The target was 50S ribosomal protein L11 methyltransferase from Xanthomonadaceae.

Target sequence: ERLGGGDVLDFGCGSGILALAALKLGAVYAVGVDNDPQALLASRENALRNRVAERLEVYLPAEAPVRRYPVVVANILASTLVALAERLAGYVAPGGRLALSGILRGEEEEVLRCYAVWLDVLGCEEEDGWIRIDGVRRC

Starting nanobody binder, numbered sequentially along its chain: DVQLVESGGGLVQPGGSLRLSCAASESSISGLNLAWYRQGPGEQRELVAVIDTKSMPLYADSVKGRFTISRDNAKNMVYLLMSNLRPEDTAVYYCNRFDYGPWGQGTQVTVSS

Backbone model:
């Protein structure tokens, strides 16, 4: 599972910071998705500056490849996490990890209820008013 | 210009724990992606952990499950809680903005029996 799964998807990647961090921390390949074309440009520029450009691809949501990843991170608003739950869960390989952030205190119950369909939740942590939910994809 | 100062290092036995602190001044860390790096004897500086602006952490495989990065924006602090320390964790540890220089003095962690 971990041996074949060095790839990461960063959904809502912005300037690509989490994708770049993942690559520098040992991920083999990273895909960033963002609905803002300027975020995609910034991600490519940052990847070139950090000499990891050949290991990062970025896409608009409509153009993102249909595939599964052993690790998916999404740092976007809770309302968007809920709206896209089936799609985001669909990117996660069975047994893969999904980390959700961008959730304010008080928003976590709806997100948890929504994702429980697909995930075994490993944790729900708060730091500085932000909630992080970590889970493992069931089949 | 944010200024970052590391502290909390020391001598510890294998299996032990330490909490490193990174105190920020001159400006807030709330909009910054922060990281801990380390440099072992005779080695290049390596990235250990990153925490983004909304507290999403990522870790090097060598420390995953043993180290925890965290931030407290109200106190302008970043932390690295290190558990189950091993001799190979011996290094000078640095706190910085992710992928940004210059570097501070760091704080020495020595894991030895």
């Amino acid at each position: 599972e971990r041996l074949g799964g060095g790839d990461v998807l960063d959904f809502g990647c912005g300037s690509g910071i989490l994708a770049l961090a993942a690559l520098k921390l040992g991920a083999v390949y990273a895909v960033g998705v963002d609905n803002d074309p300027q975020a995609l440009l910034a991600s490519r520029e940052n990847a070139l500056r950090n000499r990891v450009a050949e290991r990062l691809e970025v896409y608009l949501p409509a153009e993102a490849p249909v595939r599964r990843y052993p690790v998916v991170v999404a740092n976007i608003l809770a309302s968007t996490l809920v709206a896209l739950a089936e799609r985001l869960a669909g990117y996660v390989a069975p047994g893969g990890r999904l980390a959700l952030s961008g959730i304010l205190r008080g928003e976590e119950e709806e997100v948890l209820r929504c994702y429980a369909v697909w995930l075994d939740v490993l944790g729900c942590e708060e730091e500085d008013g932000w909630i992080r939910i970590d889970g493992v994809r069931r089949c | 210009d944010v200024q970052l100062v590391e502290s909390g290092g020391g001598l510890v036995q294998p299996g032990g724990s330490l909490r490193l602190s990174c105190a920020a001044s001159e400006s807030s860390i709330s909009g910054l992606n922060l990281a801990w790096y380390r440099q072992g004897p005779g080695e290049q500086r390596e990235l250990v952990a990153v925490i983004d602006t909304k507290s999403m952490p990522l870790y090097a495989d060598s420390v995953k499950g043993r180290f925890t990065i965290s931030r407290d924006n109200a106190k302008n602090m970043v932390y690295l809680l290190m558990s189950n320390l091993r001799p190979e964790d011996t290094a000078v540890y640095y706190c910085n903005r992710f992928d940004y220089g210059p570097w501070g003095q760091g704080t020495q962690v020595t894991v030895s029996s």

All structures and effects on binding described here came from computation, and none from experiment.

The binder with Phe98→Lys, in CDR3, was predicted to be a far weaker hit than the starting design. The phenyl ring had rested against Ile17, Leu20, Ala21 and Lys24 on a target helix, whereas the mutant could not be placed on the target with confidence. Lysine probably suited this patch poorly because it brought a positive charge to a mostly hydrophobic surface that already had a lysine of its own. The starting design remained the parent sequence, the one on which the next mutant was built.

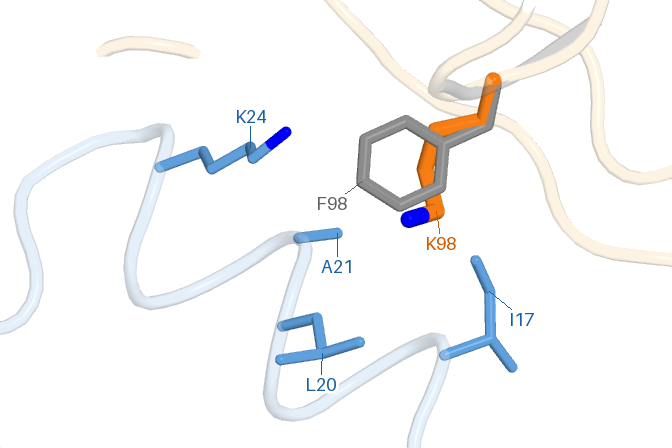
Phe98→Lys is overlaid on the parent's pose beside target Ile17, Leu20, Ala21 and Lys24, with the old side chain gray, the new one orange and target residues blue. Dashes in these pictures mark polar contacts in a single prediction; only those that persist from model to model count as bonds in the text.

With Thr53→Trp and Pro57→Leu, both in CDR2, predicted binding improved. The local contacts hardly changed: position 53 still only grazed target Trp130, and leucine lay against target Arg132 as proline had. Elsewhere, binder Met56 reached target Leu100, binder Asp61 hydrogen-bonded to the backbone of target Leu3, and binder Arg71 settled against target Glu127. The loop may have seated itself better, although neither mutation could be credited separately. Both entered the parent sequence.

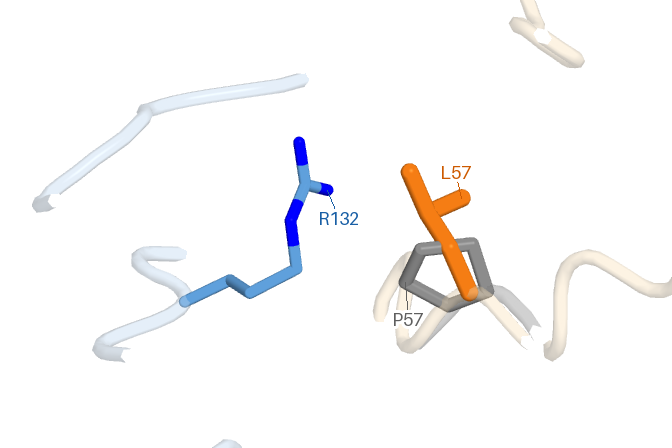
Pro57→Leu is shown with target Arg132.

Ser55→Asn was tried in CDR2, and binding to the target rose, according to the model. Both residues leaned on target Glu127, but serine's backbone hydrogen bond to target Arg132 gave way to a bond from asparagine to the backbone of target Trp130. Binder Met56 also gained contact with target Val73, while binder Lys54 lost its backbone bond to target Ser101. The longer amide side chain plausibly reached a strand backbone that serine could not. Asn55 was carried forward.

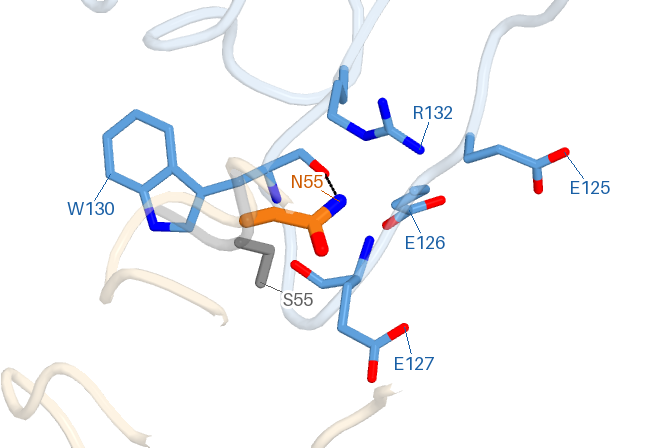
Ser55→Asn is shown among target Glu125, Glu126, Glu127, Trp130 and Arg132.

The binder with Asp52→Asn, in CDR2, was a far weaker predicted hit than the parent sequence. Aspartate had touched target Leu18 and hydrogen-bonded to target Asn75, and no reliable arrangement emerged for the mutant. Asparagine has nearly the same shape and can also form hydrogen bonds, so those contacts did not explain so large a loss. The parent sequence was unchanged.

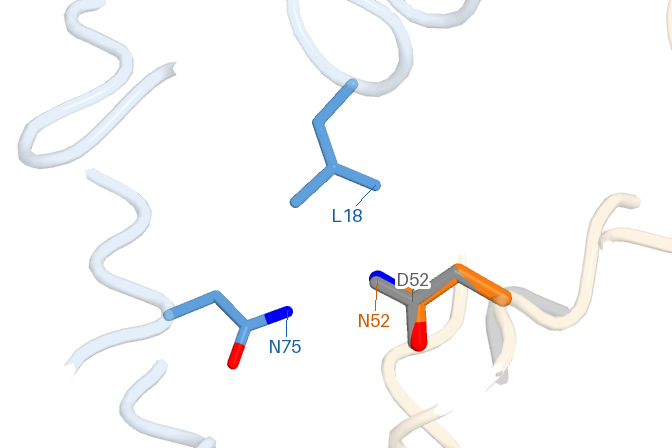
Asp52→Asn is overlaid on the parent's pose near target Leu18 and Asn75.

With Asn33→Asp, in CDR1, predicted binding weakened sharply. Old and new side chains both sat against target Ile17, so no lost contact accounted for the result. One possible reason was the cost of drawing a carboxylate out of water and holding it beside a hydrocarbon side chain, which is greater than for a neutral amide. Asn33 stayed.

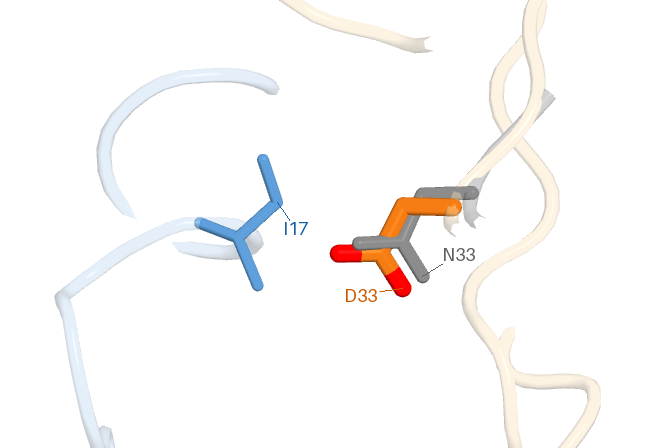
Asn33→Asp is shown beside target Ile17.

Met56→Val was tried in CDR2, and modelled binding dropped steeply. Methionine had nestled among target Leu18, Val73, Ala99, Leu100 and Ser101, a largely nonpolar pocket between helix and strands. The valine mutant had no convincing bound position. Valine is hydrophobic too, but short and branched near the backbone, so it probably could not follow methionine into this space. The mutation was discarded.

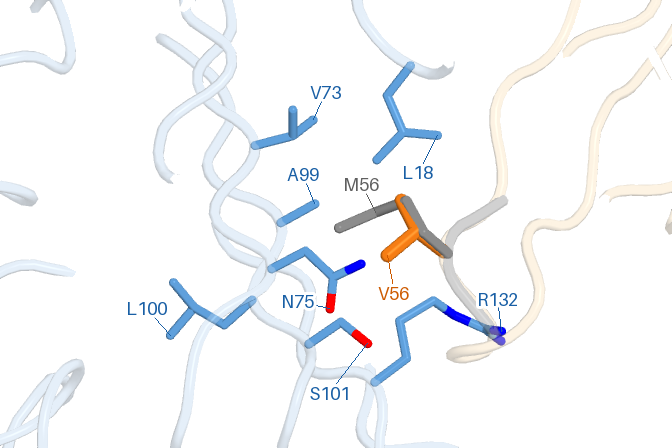
Met56→Val is shown with target Leu18, Val73, Asn75, Ala99, Leu100, Ser101 and Arg132.

The binder with Met56→Ile and Tyr59→Glu, both in CDR2, was predicted to be a much weaker hit than the parent sequence. Methionine had occupied its pocket and tyrosine had brushed target Glu1, Leu3 and Leu25, but the mutant's placement was too uncertain to assign contacts. Isoleucine branches as valine does, and the new glutamate might have been repelled by target Glu1. Either mutation could have been responsible, and neither was kept.

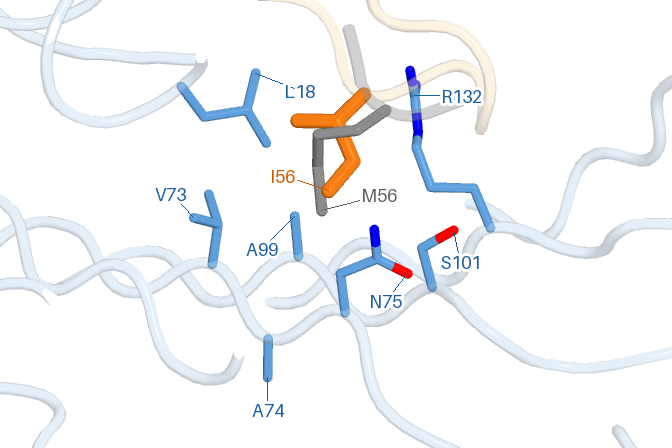
Met56→Ile is shown with target Leu18, Val73, Ala74, Asn75, Ala99, Ser101 and Arg132.

With Tyr59→Arg, computed binding weakened. Arginine formed a salt bridge with target Glu1 in place of tyrosine's light contacts, while neighbouring binder Leu58 lost its hold on target Leu25. An ion pair that competes with water often contributes little, and this one apparently did not repay the lost hydrophobic packing. Tyr59 remained.

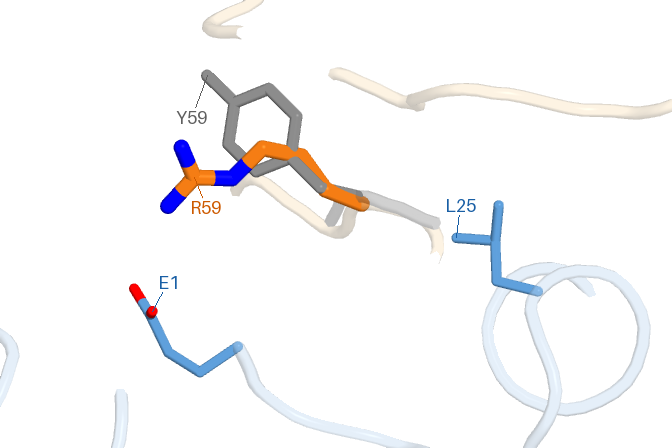
Tyr59→Arg is shown with target Glu1 and Leu25.

Asn33→Asp and Met56→Ile were tried together, and binding fell a long way in the model. In the parent sequence these positions had met target Ile17 and the pocket around target Leu18, respectively; the mutant gave no dependable complex. Since Asp33 had been very damaging alone, this result said little about isoleucine itself. Both mutations were dropped.

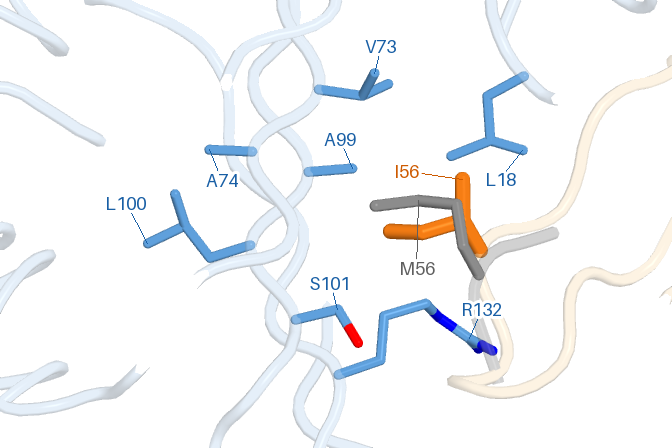
Met56→Ile is shown among target Leu18, Val73, Ala74, Ala99, Leu100, Ser101 and Arg132.

The binder with Ile51→Ser, in CDR2, was a stronger predicted hit than the parent sequence. Isoleucine had made no consistent contact with the target, and serine only skimmed target Glu127. Nearby, binder Asn55 exchanged its packing against target Glu127 for a hydrogen bond to the backbone of target Glu125, and binder Leu58 lost contact with target Ala22. The benefit was therefore probably indirect, with the smaller residue letting the loop adjust against the target strands. Ser51 joined the parent sequence.

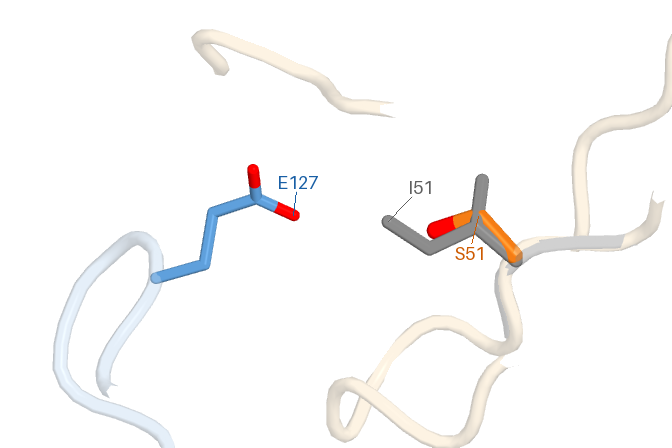
Ile51→Ser is shown near target Glu127.

With Lys54→Leu and Leu57→Pro, in CDR2, predicted binding weakened greatly. Lysine had stretched along target Asn75, Gly102 and Trp130, and leucine had lain against target Arg132. The mutant could not be positioned reliably. Leucine at 54 may have lacked the reach of lysine, or the return of proline at 57 may have constrained the loop, but the two effects could not be separated. Neither mutation was retained.

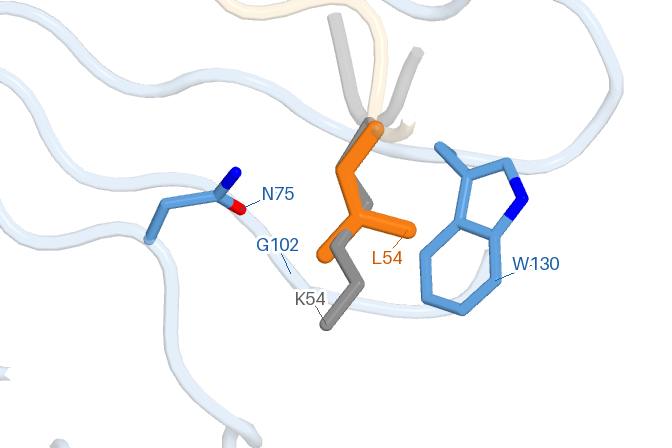
Lys54→Leu is shown with target Asn75, Gly102 and Trp130.

Leu57→Gly in CDR2 was tried with Asp99→Glu in CDR3, and modelled binding dropped heavily. Glycine made only glancing contact with target Glu1 and Arg132, while glutamate touched target Asn50 without the hydrogen bond that aspartate had made. Binder Asn33 gained packing against target Ile17, but CDR2 loosened: Trp53 and Lys54 lost their packing against target Trp130 and Gly102, respectively, and Asn55 lost its bond to target Glu125. A more flexible loop and an overlong acidic side chain were both plausible causes. The parent sequence stood.

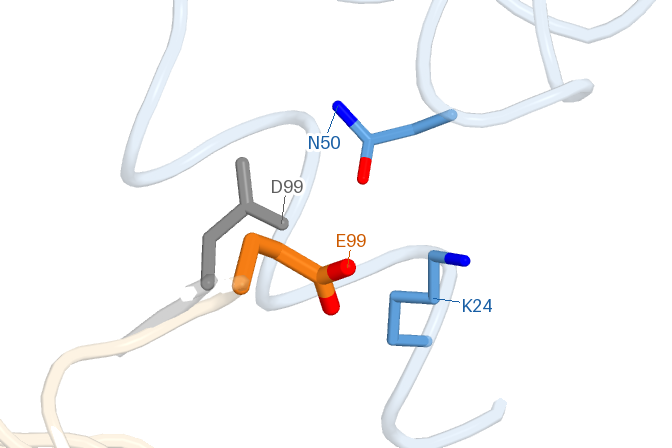
Asp99→Glu is shown with target Lys24 and Asn50.

The binder with Asp52→Asn in CDR2 and Gly101→Thr in CDR3 was predicted to be a stronger hit than the parent sequence. Asn52 preserved the contact with target Leu18 and the hydrogen bond to target Asn75, and binder position 101 had no persistent target contact before or after. Binder Lys54 gained a main-chain hydrogen bond with the backbone of target Gly102, while binder Asn55 lost its backbone bond to target Arg132.

Asp52→Asn alone had fared very badly in an earlier parent, so its effect seemed to depend on context. Thr101, the Ser51 acquired in between, or both might have made the difference; the contacts did not reveal which. Asn52 and Thr101 were carried forward together.

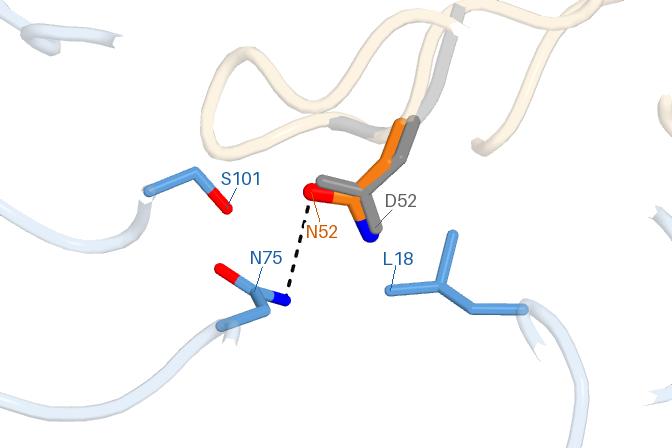
Asp52→Asn is shown with target Leu18, Asn75 and Ser101.

With Lys54→Glu and Asn55→Lys, in CDR2, computed binding weakened severely. Lys54 had provided packing and the bond with target Gly102, while Asn55 had hydrogen-bonded to target Arg132 and the backbones of target Glu125 and Trp130. No trustworthy complex was found for the mutant. Lysine cannot both donate and accept hydrogen bonds as an amide does, and at 55 it might have been repelled by target Arg132. Glutamate at 54 might also have been unwelcome near the target's acidic stretch from Glu125 to Asp128. Both mutations were rejected.

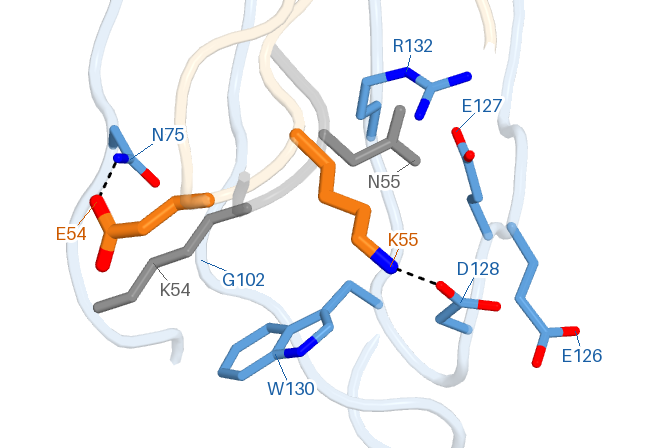
Lys54→Glu and Asn55→Lys are shown with target Asn75, Gly102, Glu126, Glu127, Asp128, Trp130 and Arg132.

Trp53→Met was tried in CDR2, and binding held about steady, according to the model. In this parent, tryptophan packed against target Trp130, which methionine only just reached. Binder Asn55 recovered its backbone bond to target Arg132, while the bonds from binder Asn52 to target Asn75 and from binder Lys54 to target Gly102 disappeared. The similar outcome suggested that the aromatic contact was not essential. With no clear gain, Trp53 stayed.

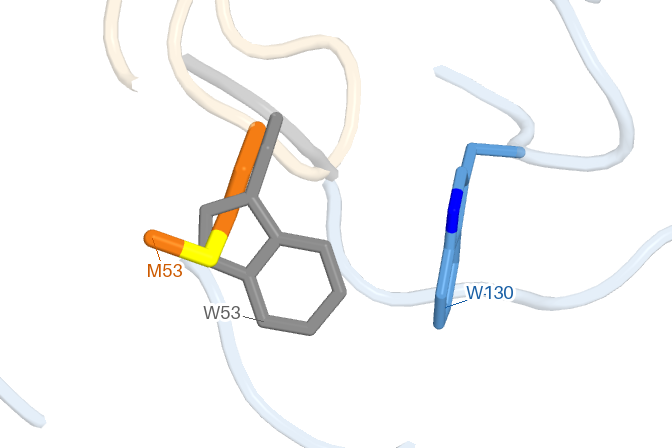
Trp53→Met is shown beside target Trp130.

The best design overall carried Ile51→Ser, Asp52→Asn, Thr53→Trp, Ser55→Asn, Pro57→Leu and Gly101→Thr. Its interface was modelled with confidence, and its predicted binding was far better than that of the starting design.

Final sequence: DVQLVESGGGLVQPGGSLRLSCAASESSISGLNLAWYRQGPGEQRELVAVSNWKNMLLYADSVKGRFTISRDNAKNMVYLLMSNLRPEDTAVYYCNRFDYTPWGQGTQVTVSS

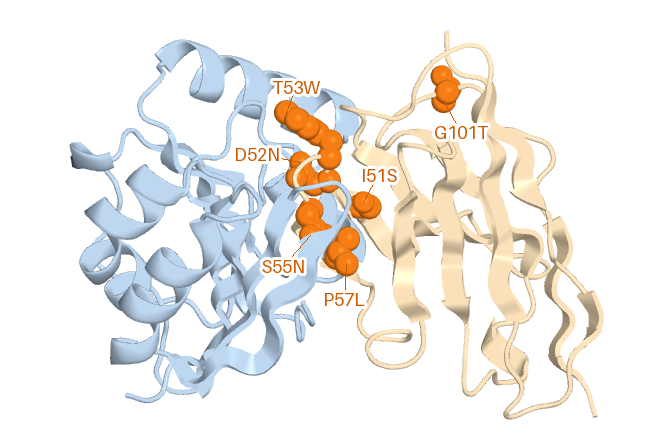
The whole final complex is shown with the target in pale blue, the binder in pale orange and the side chains that differ from the start as orange spheres.

Taken together, the predictions favored a binder that covered the target's nonpolar surfaces with hydrophobic side chains: aromatic Phe98 against the helix from Ile17 to Lys24, long and flexible Met56 in the pocket between helix and strands, and Leu47, Val50 and Leu58 alongside. On the polar side, they favored an amide at binder position 55 for bonding to the target's strand backbone, helped by a small serine at 51. The best design also kept the long Lys54 along target Gly102 and Trp130, Leu57 against target Arg132 and the short Asp99 bonded to target Asn50, although these positions were only ever changed in pairs. Binder position 53 accepted tryptophan or methionine, and asparagine at 52 was favored only in the company of Ser51 and Thr101.

The predictions disfavored new charges beside the hydrophobic helix, as with binder Lys98 and Asp33, early-branching side chains at 56, and trading Tyr59 for a salt bridge at the expense of nearby packing. They also went against the combinations that replaced Lys54 or put glycine or proline at 57.